# A minibinder against an SGNH/GDSL hydrolase

The target is an SGNH/GDSL hydrolase family protein from an unclassified Clostridium.

Target sequence: MTVENKGCGGAFSYQINKYLDTLISSDDNLVFVLMGLNDRKRKNGMGELKANCECVVDQLIRKGKMVVLLTPTPSVHSNEYYPNRIYHTDEVVGILRDIADSKNFLLVDNYKYITEHLAKNQLVIDDVIYGEGCINDGLHPSDYVQKLIFQNLIETLQI

Starting binder: MKNEIEVRVFDDDDDGYAVFKISLNGKSIRVIGSAGEAMPLVQAVLLLLMSSPDEEIREEAKEANKEIRKFYKKYKKKK

A model of the two together, with the target as the first chain:
């Protein structure tokens, strides 16, 4: 088991598409697909996201895989408004929702679930992303946020 | 047939992947995506697996979670 991160954001959607065959194996049955946040800093990032995500999910379906698409957790304010963001997280979410709807994929909509939960409690993501057991770097979600992701996954997949 | 949990989060010069796989009885789940977007899901799935009634799965998930926490500590120091 190896965990390594040399960059700050992970792959763009075009890289996920380019390297798809190296990311999956023939014995994968169910594939969860997450992409789009890094595309916020690319000039045609939302067009690229749409095209590449559609291509990735189409390839997975042709290979006989079950596909689940997921939206990201909400971004803390400093990340959302970092100077190199041309687009925002809600634009990414909109594209992913549209793809899931148009292709009849199951969608685990973490963005909606977490945002609505926080709003009901008069919170924003900045209030809860840091906390017990995390390293407070804005990337490692607190136990609070992890439980929301877990709950949404259970409810959406009816596990 | 071996039950296993694989968690790899890596980015070299031009790639930032998260690879997560759990294999049970010849069936597997794969998570693909950029590391920043996939890791919250991977951590949530590991939290679920740490409550598994299967001791082998619990211990694999605890070990994977420990490695992820080491990774985040190293990442914070670099930033």
């Amino acid at each position: 088991m190896t965990v390594e991160n040399k960059g700050c954001g992970g792959a763009f959607s075009y890289q996920i598409n380019k390297y798809l065959d190296t990311l999956i194996s023939s014995d994968d049955n169910l594939v969860f697909v997450l992409m789009g946040l890094n595309d916020r800093k690319r000039k045609n990032g939302m067009g690229e996201l749409k095209a590449n995500c559609e291509c990735v999910v189409d390839q997975l379906i042709r290979k006989g895989k079950m596909v689940v698409l997921l939206t990201p957790t909400p971004s803390v304010h400093s990340n959302e408004y970092y100077p190199n963001r041309i687009y925002h997280t809600d634009e990414v979410v909109g594209i992913l929702r549209d793809i899931a709807d148009s292709k009849n994929f199951l969608l685990v909509d973490n963005y909606k679930y977490i945002t609505e939960h926080l709003a009901k409690n008069q919170l924003v993501i900045d209030d809860v992303i840091y906390g017990e057991g995390c390293i407070n770097d804005g990337l490692h979600p607190s136990d609070y946020v992890q439980k929301l992701i877990f709950q949404n996954l259970i409810e959406t997949l009816q596990i | 047939m071996k039950n296993e949990i694989e968690v790899r989060v890596f980015d070299d010069d031009d790639d930032g992947y998260a690879v997560f796989k759990i294999s049970l009885n010849g069936k597997s789940i794969r998570v693909i995506g950029s590391a920043g977007e996939a890791m919250p899901l991977v951590q949530a799935v590991l939290l679920l697996l740490m409550s598994s009634p299967d001791e082998e799965i619990r211990e694999e998930a605890k070990e994977a979670n420990k490695e992820i926490r080491k990774f985040y500590k190293k990442y914070k120091k670099k930033k």

Every structure and every change in binding described here is a computed prediction, not a measurement.

## The binder's strands and their neighbors

The first design mutates binder Lys21 to Met, Glu67 to Asp, Phe71 to Val and Tyr72 to Thr. Lys21 forms salt bridges with target Asp27 and Asp28 and hydrogen-bonds to Ser25. Glu67 grazes target Val3, Phe71 meets target Asn5, and Tyr72 rests against target Ile135, Leu139 and His140.

It ranks far lower than the start, which remains the running best. The binder can no longer be placed reliably. Losing charge pairing and aromatic packing together may be responsible.

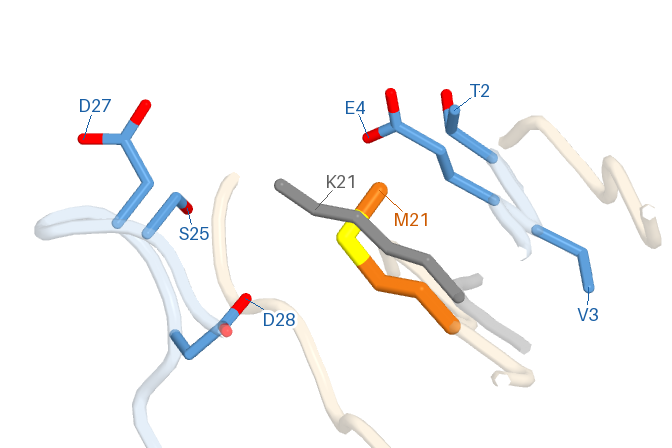
Lys21 to Met with target Ser25, Asp27 and Asp28; close-ups show the old side chain in gray, the new in orange and target residues in blue. Dashes in these pictures mark polar contacts in a single prediction; some don't hold up in repeat predictions, and the text doesn't count them.

Next come binder Asp11 to Lys, Val19 to Ser, Ser28 to Val and Gly36 to Asp. Asp11 touches target Lys6 and Gly7, Ser28 hydrogen-bonds along target Asp27 to Leu30, and Val19 and Gly36 skim target Leu23 and Gly9, respectively.

This design ranks higher and becomes the running best. Ser19 hydrogen-bonds to the backbone of target Leu23, and Asp36 meets target Gly10 and Leu139. Lys11 keeps target Lys6 and Val28 keeps the backbone pairing, though binder Lys21 loses target Ser25 and Asp28. The new contacts may outweigh those losses, but no mutation is isolated.

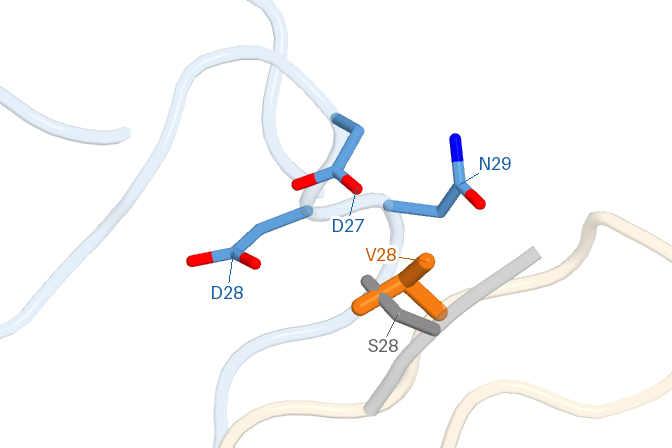
Ser28 to Val beside target Asp27, Asp28 and Asn29.

Binder Phe10 to Val shrinks a side chain lying against target Leu23, while Asp14 to Glu alters a loop residue with no lasting partner. The rank is about the same, and neither is kept. Neither new residue holds a target contact, suggesting that the ring contributes little here.

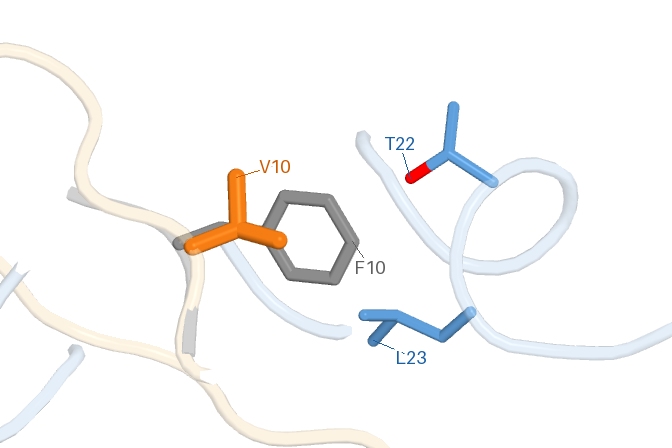
Phe10 to Val near target Thr22 and Leu23.

Binder Tyr17 to Met replaces a ring that touches target Tyr19 and Leu23. The mutation is computed to be favorable and is carried forward. Methionine retains those partners and adds target Gln15 and Ile16, probably because a flexible chain follows this helix better than a rigid ring. Elsewhere, binder Ser34 and Asp36 gain hydrogen bonds to target Asn38, while binder Val7 releases the target's N-terminus.

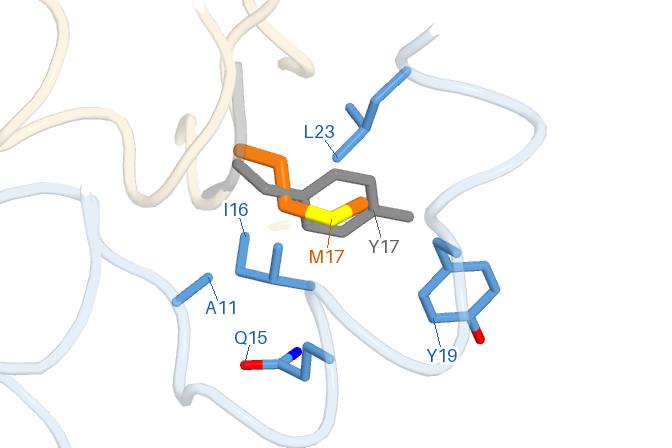
Tyr17 to Met among target Gln15, Ile16, Tyr19 and Leu23.

Binder Val31 to Glu comes with Asp36 to His. Val31 sits against target Phe32; Asp36 touches target Gly9 and Leu139 and hydrogen-bonds to Asn38. The pair ranks lower and is dropped. His36 loses that bond, and Glu31 puts a charge against target Phe32. Either could hurt, since a carboxylate gives up water reluctantly beside a nonpolar ring.

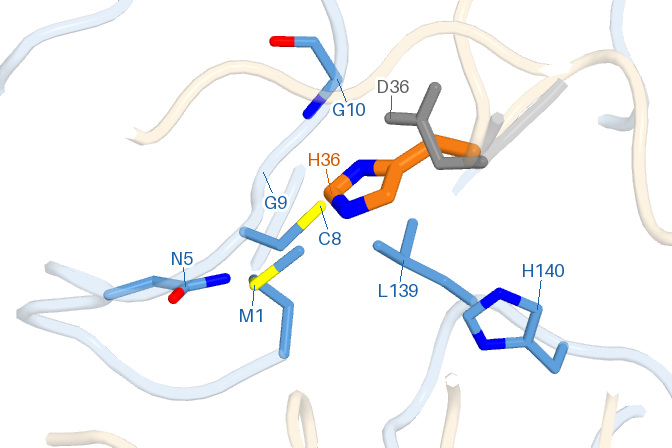
Asp36 to His near target Gly9, Gly10 and Leu139.

Binder Gly16 to Leu and Ser19 to Tyr enlarge residues bonded to the backbone of target Ala11 and Leu23, respectively. The result is computed to be unfavorable and is set aside. Leu16 keeps its backbone pairing, but Tyr19 touches target Leu23 without the hydrogen bond, and binder Arg8 loses its bond to target Thr22. Bulk at position 19 may disturb these polar contacts.

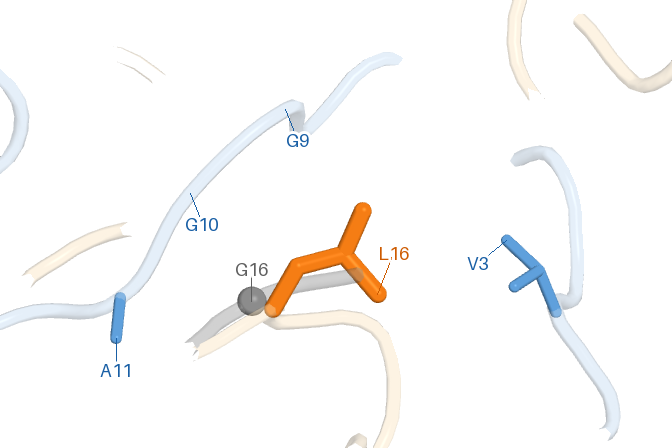
Gly16 to Leu beside target Gly9, Gly10 and Ala11.

## Around the target's acidic loop

Binder Lys21 to Gln neutralizes a residue whose salt bridge is now only with target Asp27. The rank is essentially unchanged, and lysine stays. Gln21 merely brushes target Asp28, so the pairing with Asp27 alone seems worth little.

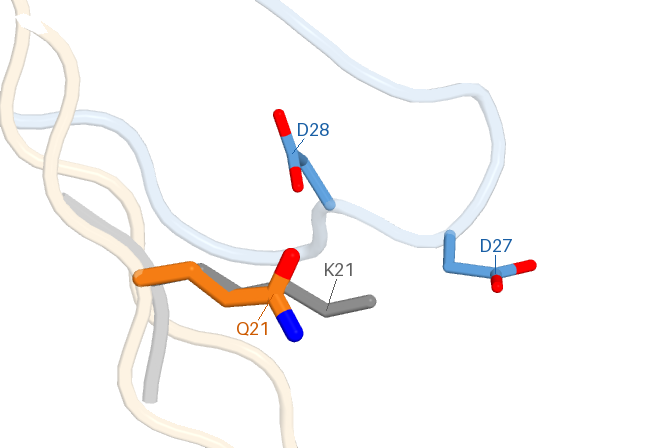
Lys21 to Gln beside target Asp27 and Asp28.

The next design combines binder Arg8 to Lys with Lys76 to Glu. Arg8 hydrogen-bonds to the backbone of target Thr22, and Lys76 leans on target Ile135. It ranks about level with the running best and is not adopted. Lys8 loses the bond while Glu76 keeps its contact, suggesting that neither that bond nor the charge at 76 is decisive here.

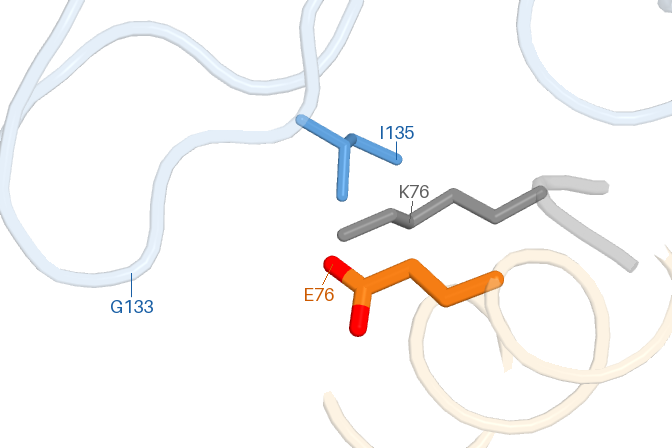
Lys76 to Glu near target Gly133 and Ile135.

Binder Val28 to Ser restores a starting residue, alongside Pro40 to Asn. Val28 touches target Asp27 and Asp28 and pairs with the backbone of Asn29 and Leu30; Pro40 meets target Pro141.

The design ranks higher and takes over as the running best. Asn40 still meets target Pro141, while Ser28 has no stable contact. Binder Lys21, however, regains target Asp28, and binder Leu41 gains target Leu34. The benefit may therefore come through neighbors, and either mutation could be its source.

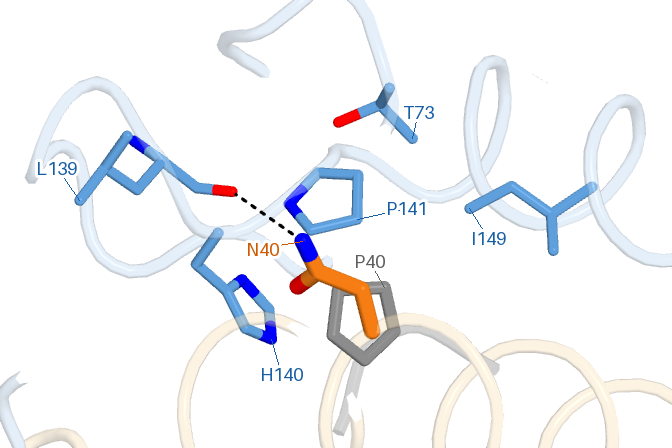
Pro40 to Asn near target His140, Pro141 and Ile149.

Binder Lys21 to Gln returns, with the lysine now bridging target Asp27 and Asp28. This time it ranks lower, so lysine remains. Glutamine hydrogen-bonds to the same aspartates but cannot offset their charge. The lysine apparently matters more when it engages the pair, which shows how a mutation's effect can depend on its background.

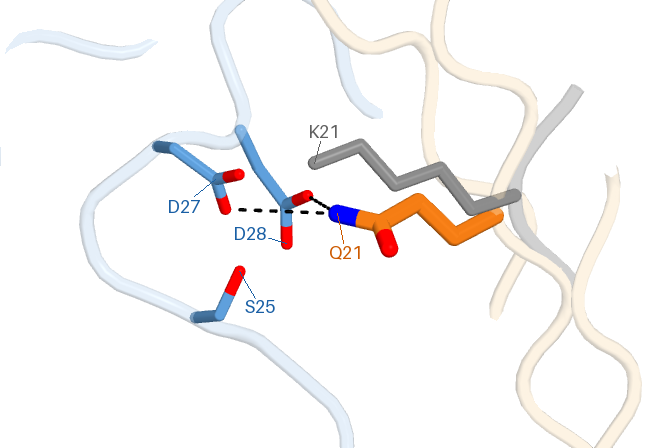
Lys21 to Gln with target Ser25, Asp27 and Asp28.

## The binder's helices and second strand

Binder Ser19 to Thr, Ala35 to Ile and Glu37 to Tyr arrive together. Ser19 bonds to target Leu23, and Ala35 grazes target Cys8 and Gly9. Glu37 lies against target Leu34, Met35 and Leu37 and hydrogen-bonds to the backbone of Gly36 and Leu37.

The combination is computed to be strongly unfavorable and is discarded. Thr19 preserves its bond, Ile35 finds no steady partner, and Tyr37 loses the backbone bonds. A carboxylate suits exposed backbone NH groups, making its removal a plausible, though unisolated, cause.

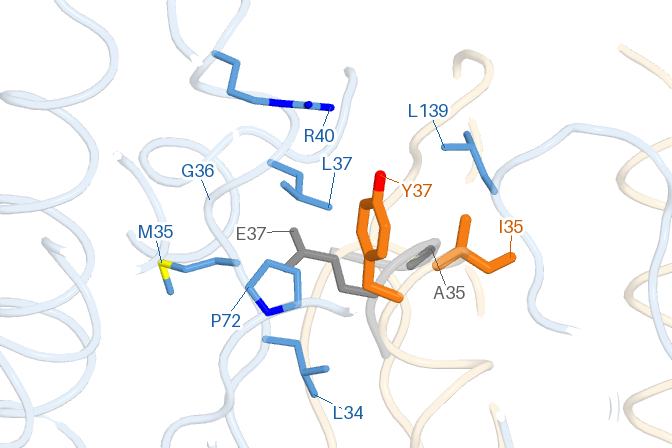
Glu37 to Tyr and Ala35 to Ile near target Leu34, Met35, Gly36 and Leu37.

Another design makes binder Asp36 to Gly, Ala44 to Leu and Phe71 to Leu. Asp36 pairs with the backbone of target Gly9, Ala44 faces target Gln146, Ile149 and Phe150, and Phe71 touches target Val3 and Glu4.

It ranks far lower, leaving the running best in place. Gly36 loses its pairing, Leu71 loses contact, and binder Glu37 loses its bond to target Gly36. Leu44 gains no partners despite its size. Crowding there, or a helix loosened by glycine, could explain the fall.

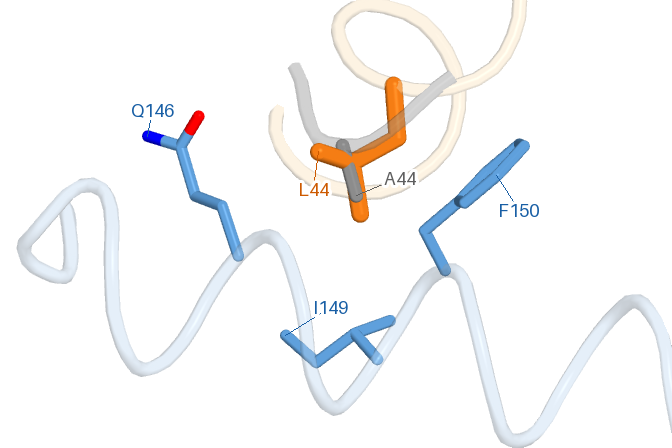
Ala44 to Leu against target Gln146, Ile149 and Phe150.

Binder Asp15 to Ser, Leu48 to Ile and Tyr72 to Glu follow. Asp15 only skims target Gly10, Ala11 and Gln15; Leu48 meets target Phe150; Tyr72 touches target Ile135 and His140.

The set is computed to be favorable, and all three enter the running best. Ser15 settles against target Ala11 and hydrogen-bonds to Gln15, while binder Asp12 and Gly16 gain bonds to target Gln15 and Gly9, respectively. Ile48 keeps its partner. Glu72 lands near the like charge of target Asp137, so the network around Ser15 may be paying for a liability.

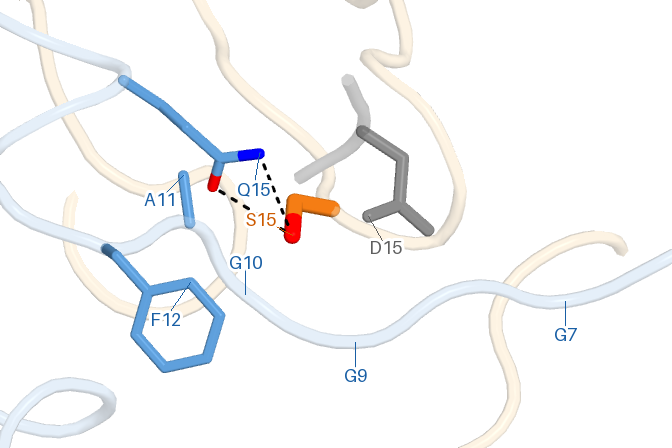
Asp15 to Ser near target Gly9, Ala11 and Gln15.

Binder Ser19 to Met replaces the hydroxyl bonded to the backbone of target Leu23. Alone, it ranks far lower and is rejected. Methionine touches that leucine without bonding, and binder Arg8 loses its bonds to target Thr22 and Leu23. As with tyrosine earlier, a large residue seems to disrupt a site suited to a short hydroxyl side chain.

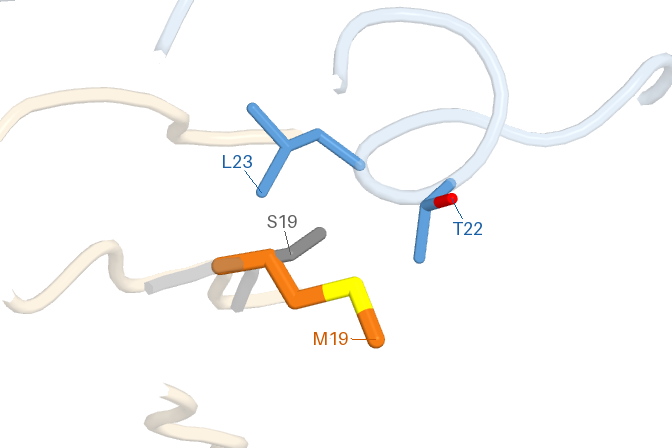
Ser19 to Met beside target Thr22 and Leu23.

Binder Gln43 to Tyr changes a residue that touches and hydrogen-bonds to target His140. It is computed to be unfavorable, so glutamine stays. Tyrosine makes the same contacts, and although binder Gly16 loses its pairing with target Gly9, nothing local explains the result.

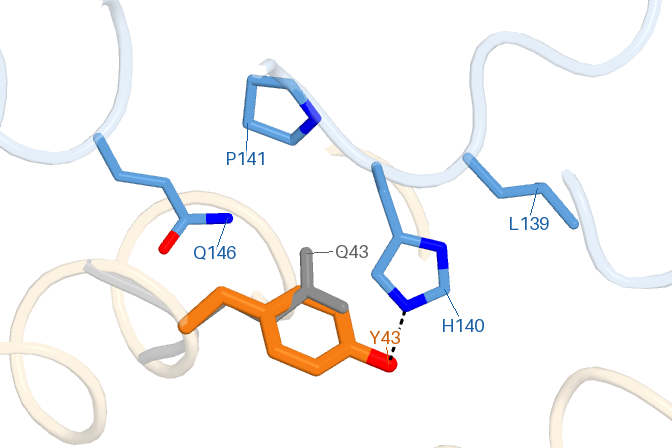
Gln43 to Tyr near target His140, Pro141 and Gln146.

## The shared sheet and its flanks

Binder Phe10 to Val, Lys21 to Asn, Ile32 to Met and Glu37 to Met span the interface. Phe10 covers target Tyr19, Thr22 and Leu23, and Lys21 bridges the target aspartates. Ile32 nestles among target Leu23, Ile24, Val31 and Val33, while Glu37 bonds to target Gly36 and Leu37.

The design ranks lower and is not kept. Met32 adds target Leu20 and Met37 adds target Pro72, but Val10 covers less, and the salt bridges at 21 and hydrogen bonds at 37 disappear. Extra nonpolar contact apparently does not repay these losses.

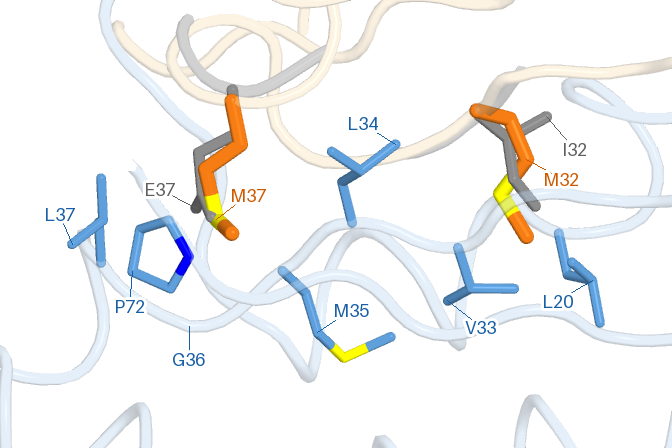
Ile32 to Met and Glu37 to Met with target Leu20, Val33, Gly36, Leu37 and Pro72.

Binder Lys21 to Gln, at the bridges to target Asp27 and Asp28, is now paired with Val45 to Ile, at a light contact with target Phe150 and Leu153. The pair is computed to be strongly unfavorable and is dropped. Gln21 again substitutes hydrogen bonds, and Ile45 only grazes target Leu153. Lost charge may contribute, as may bonds lost by binder Arg8 and Asp12, but the size of the drop is not clearly explained.

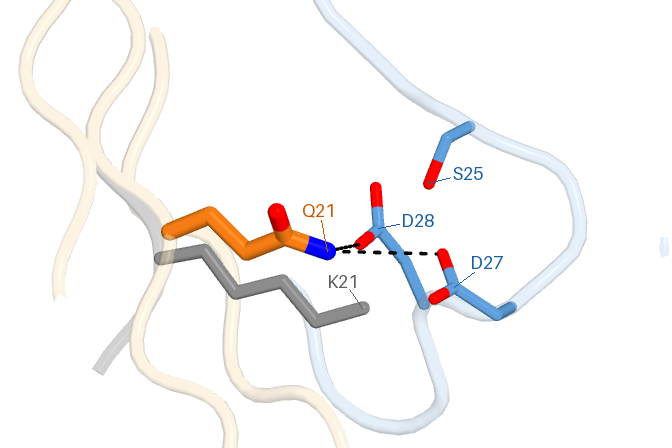
Lys21 to Gln near target Ser25, Asp27 and Asp28.

Binder Arg8 to Lys accompanies Ser28 to Val. Arg8 now bonds to the backbone of target Thr22 and Leu23, while Ser28 has no regular partner. This design ranks far lower, and neither mutation is retained. Val28 recovers backbone pairing with target Asn29 and Leu30, yet Lys8 loses contact and binder Lys21 again loses target Asp28. Those losses probably outweigh the longer strand pairing.

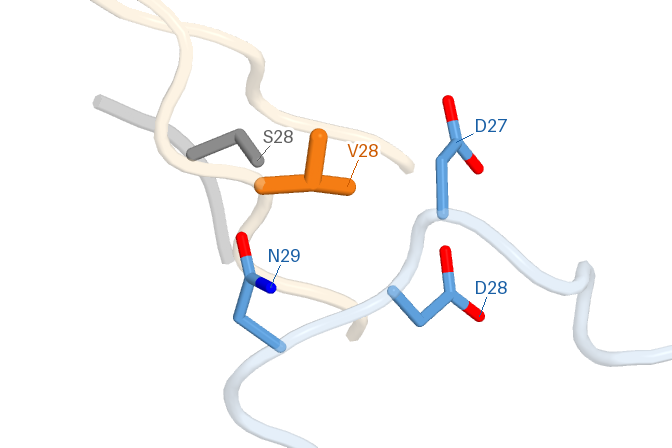
Ser28 to Val with target Asp27, Asp28 and Asn29.

Binder Lys21 to Gln, Gln43 to Arg and Ser51 to Lys alter, respectively, the partner of the target aspartates, a partner of target His140 and a residue without stable contact. The rank hardly moves, and the running best stands. Gln21 only brushes the aspartates, Arg43 touches the histidine without a hydrogen bond, and Lys51 stays free. Added positive charge might compensate, but the contacts do not explain why losing Lys21 is tolerated.

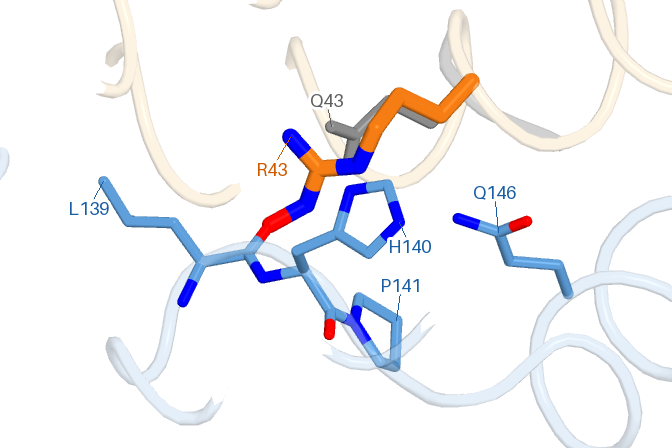
Gln43 to Arg near target His140, Pro141 and Gln146.

## What this target wants from a binder

The best design overall ranks far higher than the start and has a confidently predicted interface. It carries Asp11 to Lys, Asp15 to Ser, Tyr17 to Met, Val19 to Ser, Gly36 to Asp, Pro40 to Asn, Leu48 to Ile and Tyr72 to Glu.

Final binder: MKNEIEVRVFKDDDSGMASFKISLNGKSIRVIGSADEAMNLVQAVLLILMSSPDEEIREEAKEANKEIRKFEKKYKKKK

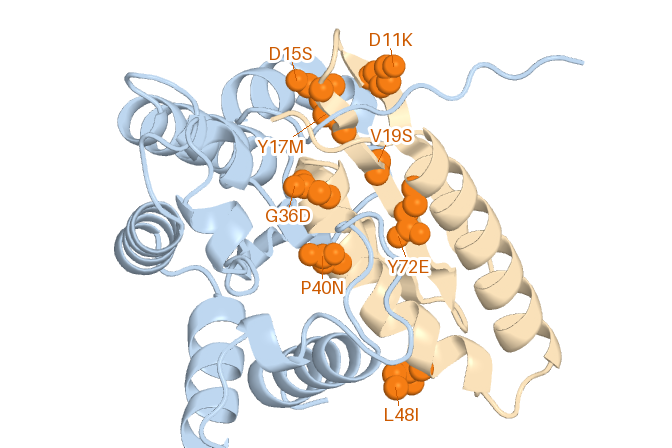
The final complex, with the target pale blue, the binder pale orange and side chains that differ from the start as orange spheres.

The predictions favor a binder that extends the target's sheet, with binder Arg30, Ile32 and Ser34 pairing along target Leu30, Phe32 and Leu34. Nonpolar binder residues Ile29, Leu41, Ala44 and Ile48 cover the surface around target Phe32, Ile149 and Phe150.

Single mutations support a flexible methionine at binder position 17, a small hydroxyl at 19, glutamine over tyrosine at 43, and lysine at 21 when it reaches target Asp27 and Asp28, although one combination tolerates its loss. Less directly, grouped mutations favor arginine at 8, serine at 15 and 28, and a carboxylate at 37 facing the target's backbone.

The predictions disfavor bulk at binder position 19 and, more tentatively, bulk at 44, charge at 31 and replacing Asp36. Across these designs, added contacts seldom make up for the loss of well-placed side-chain hydrogen bonds to the target's backbone.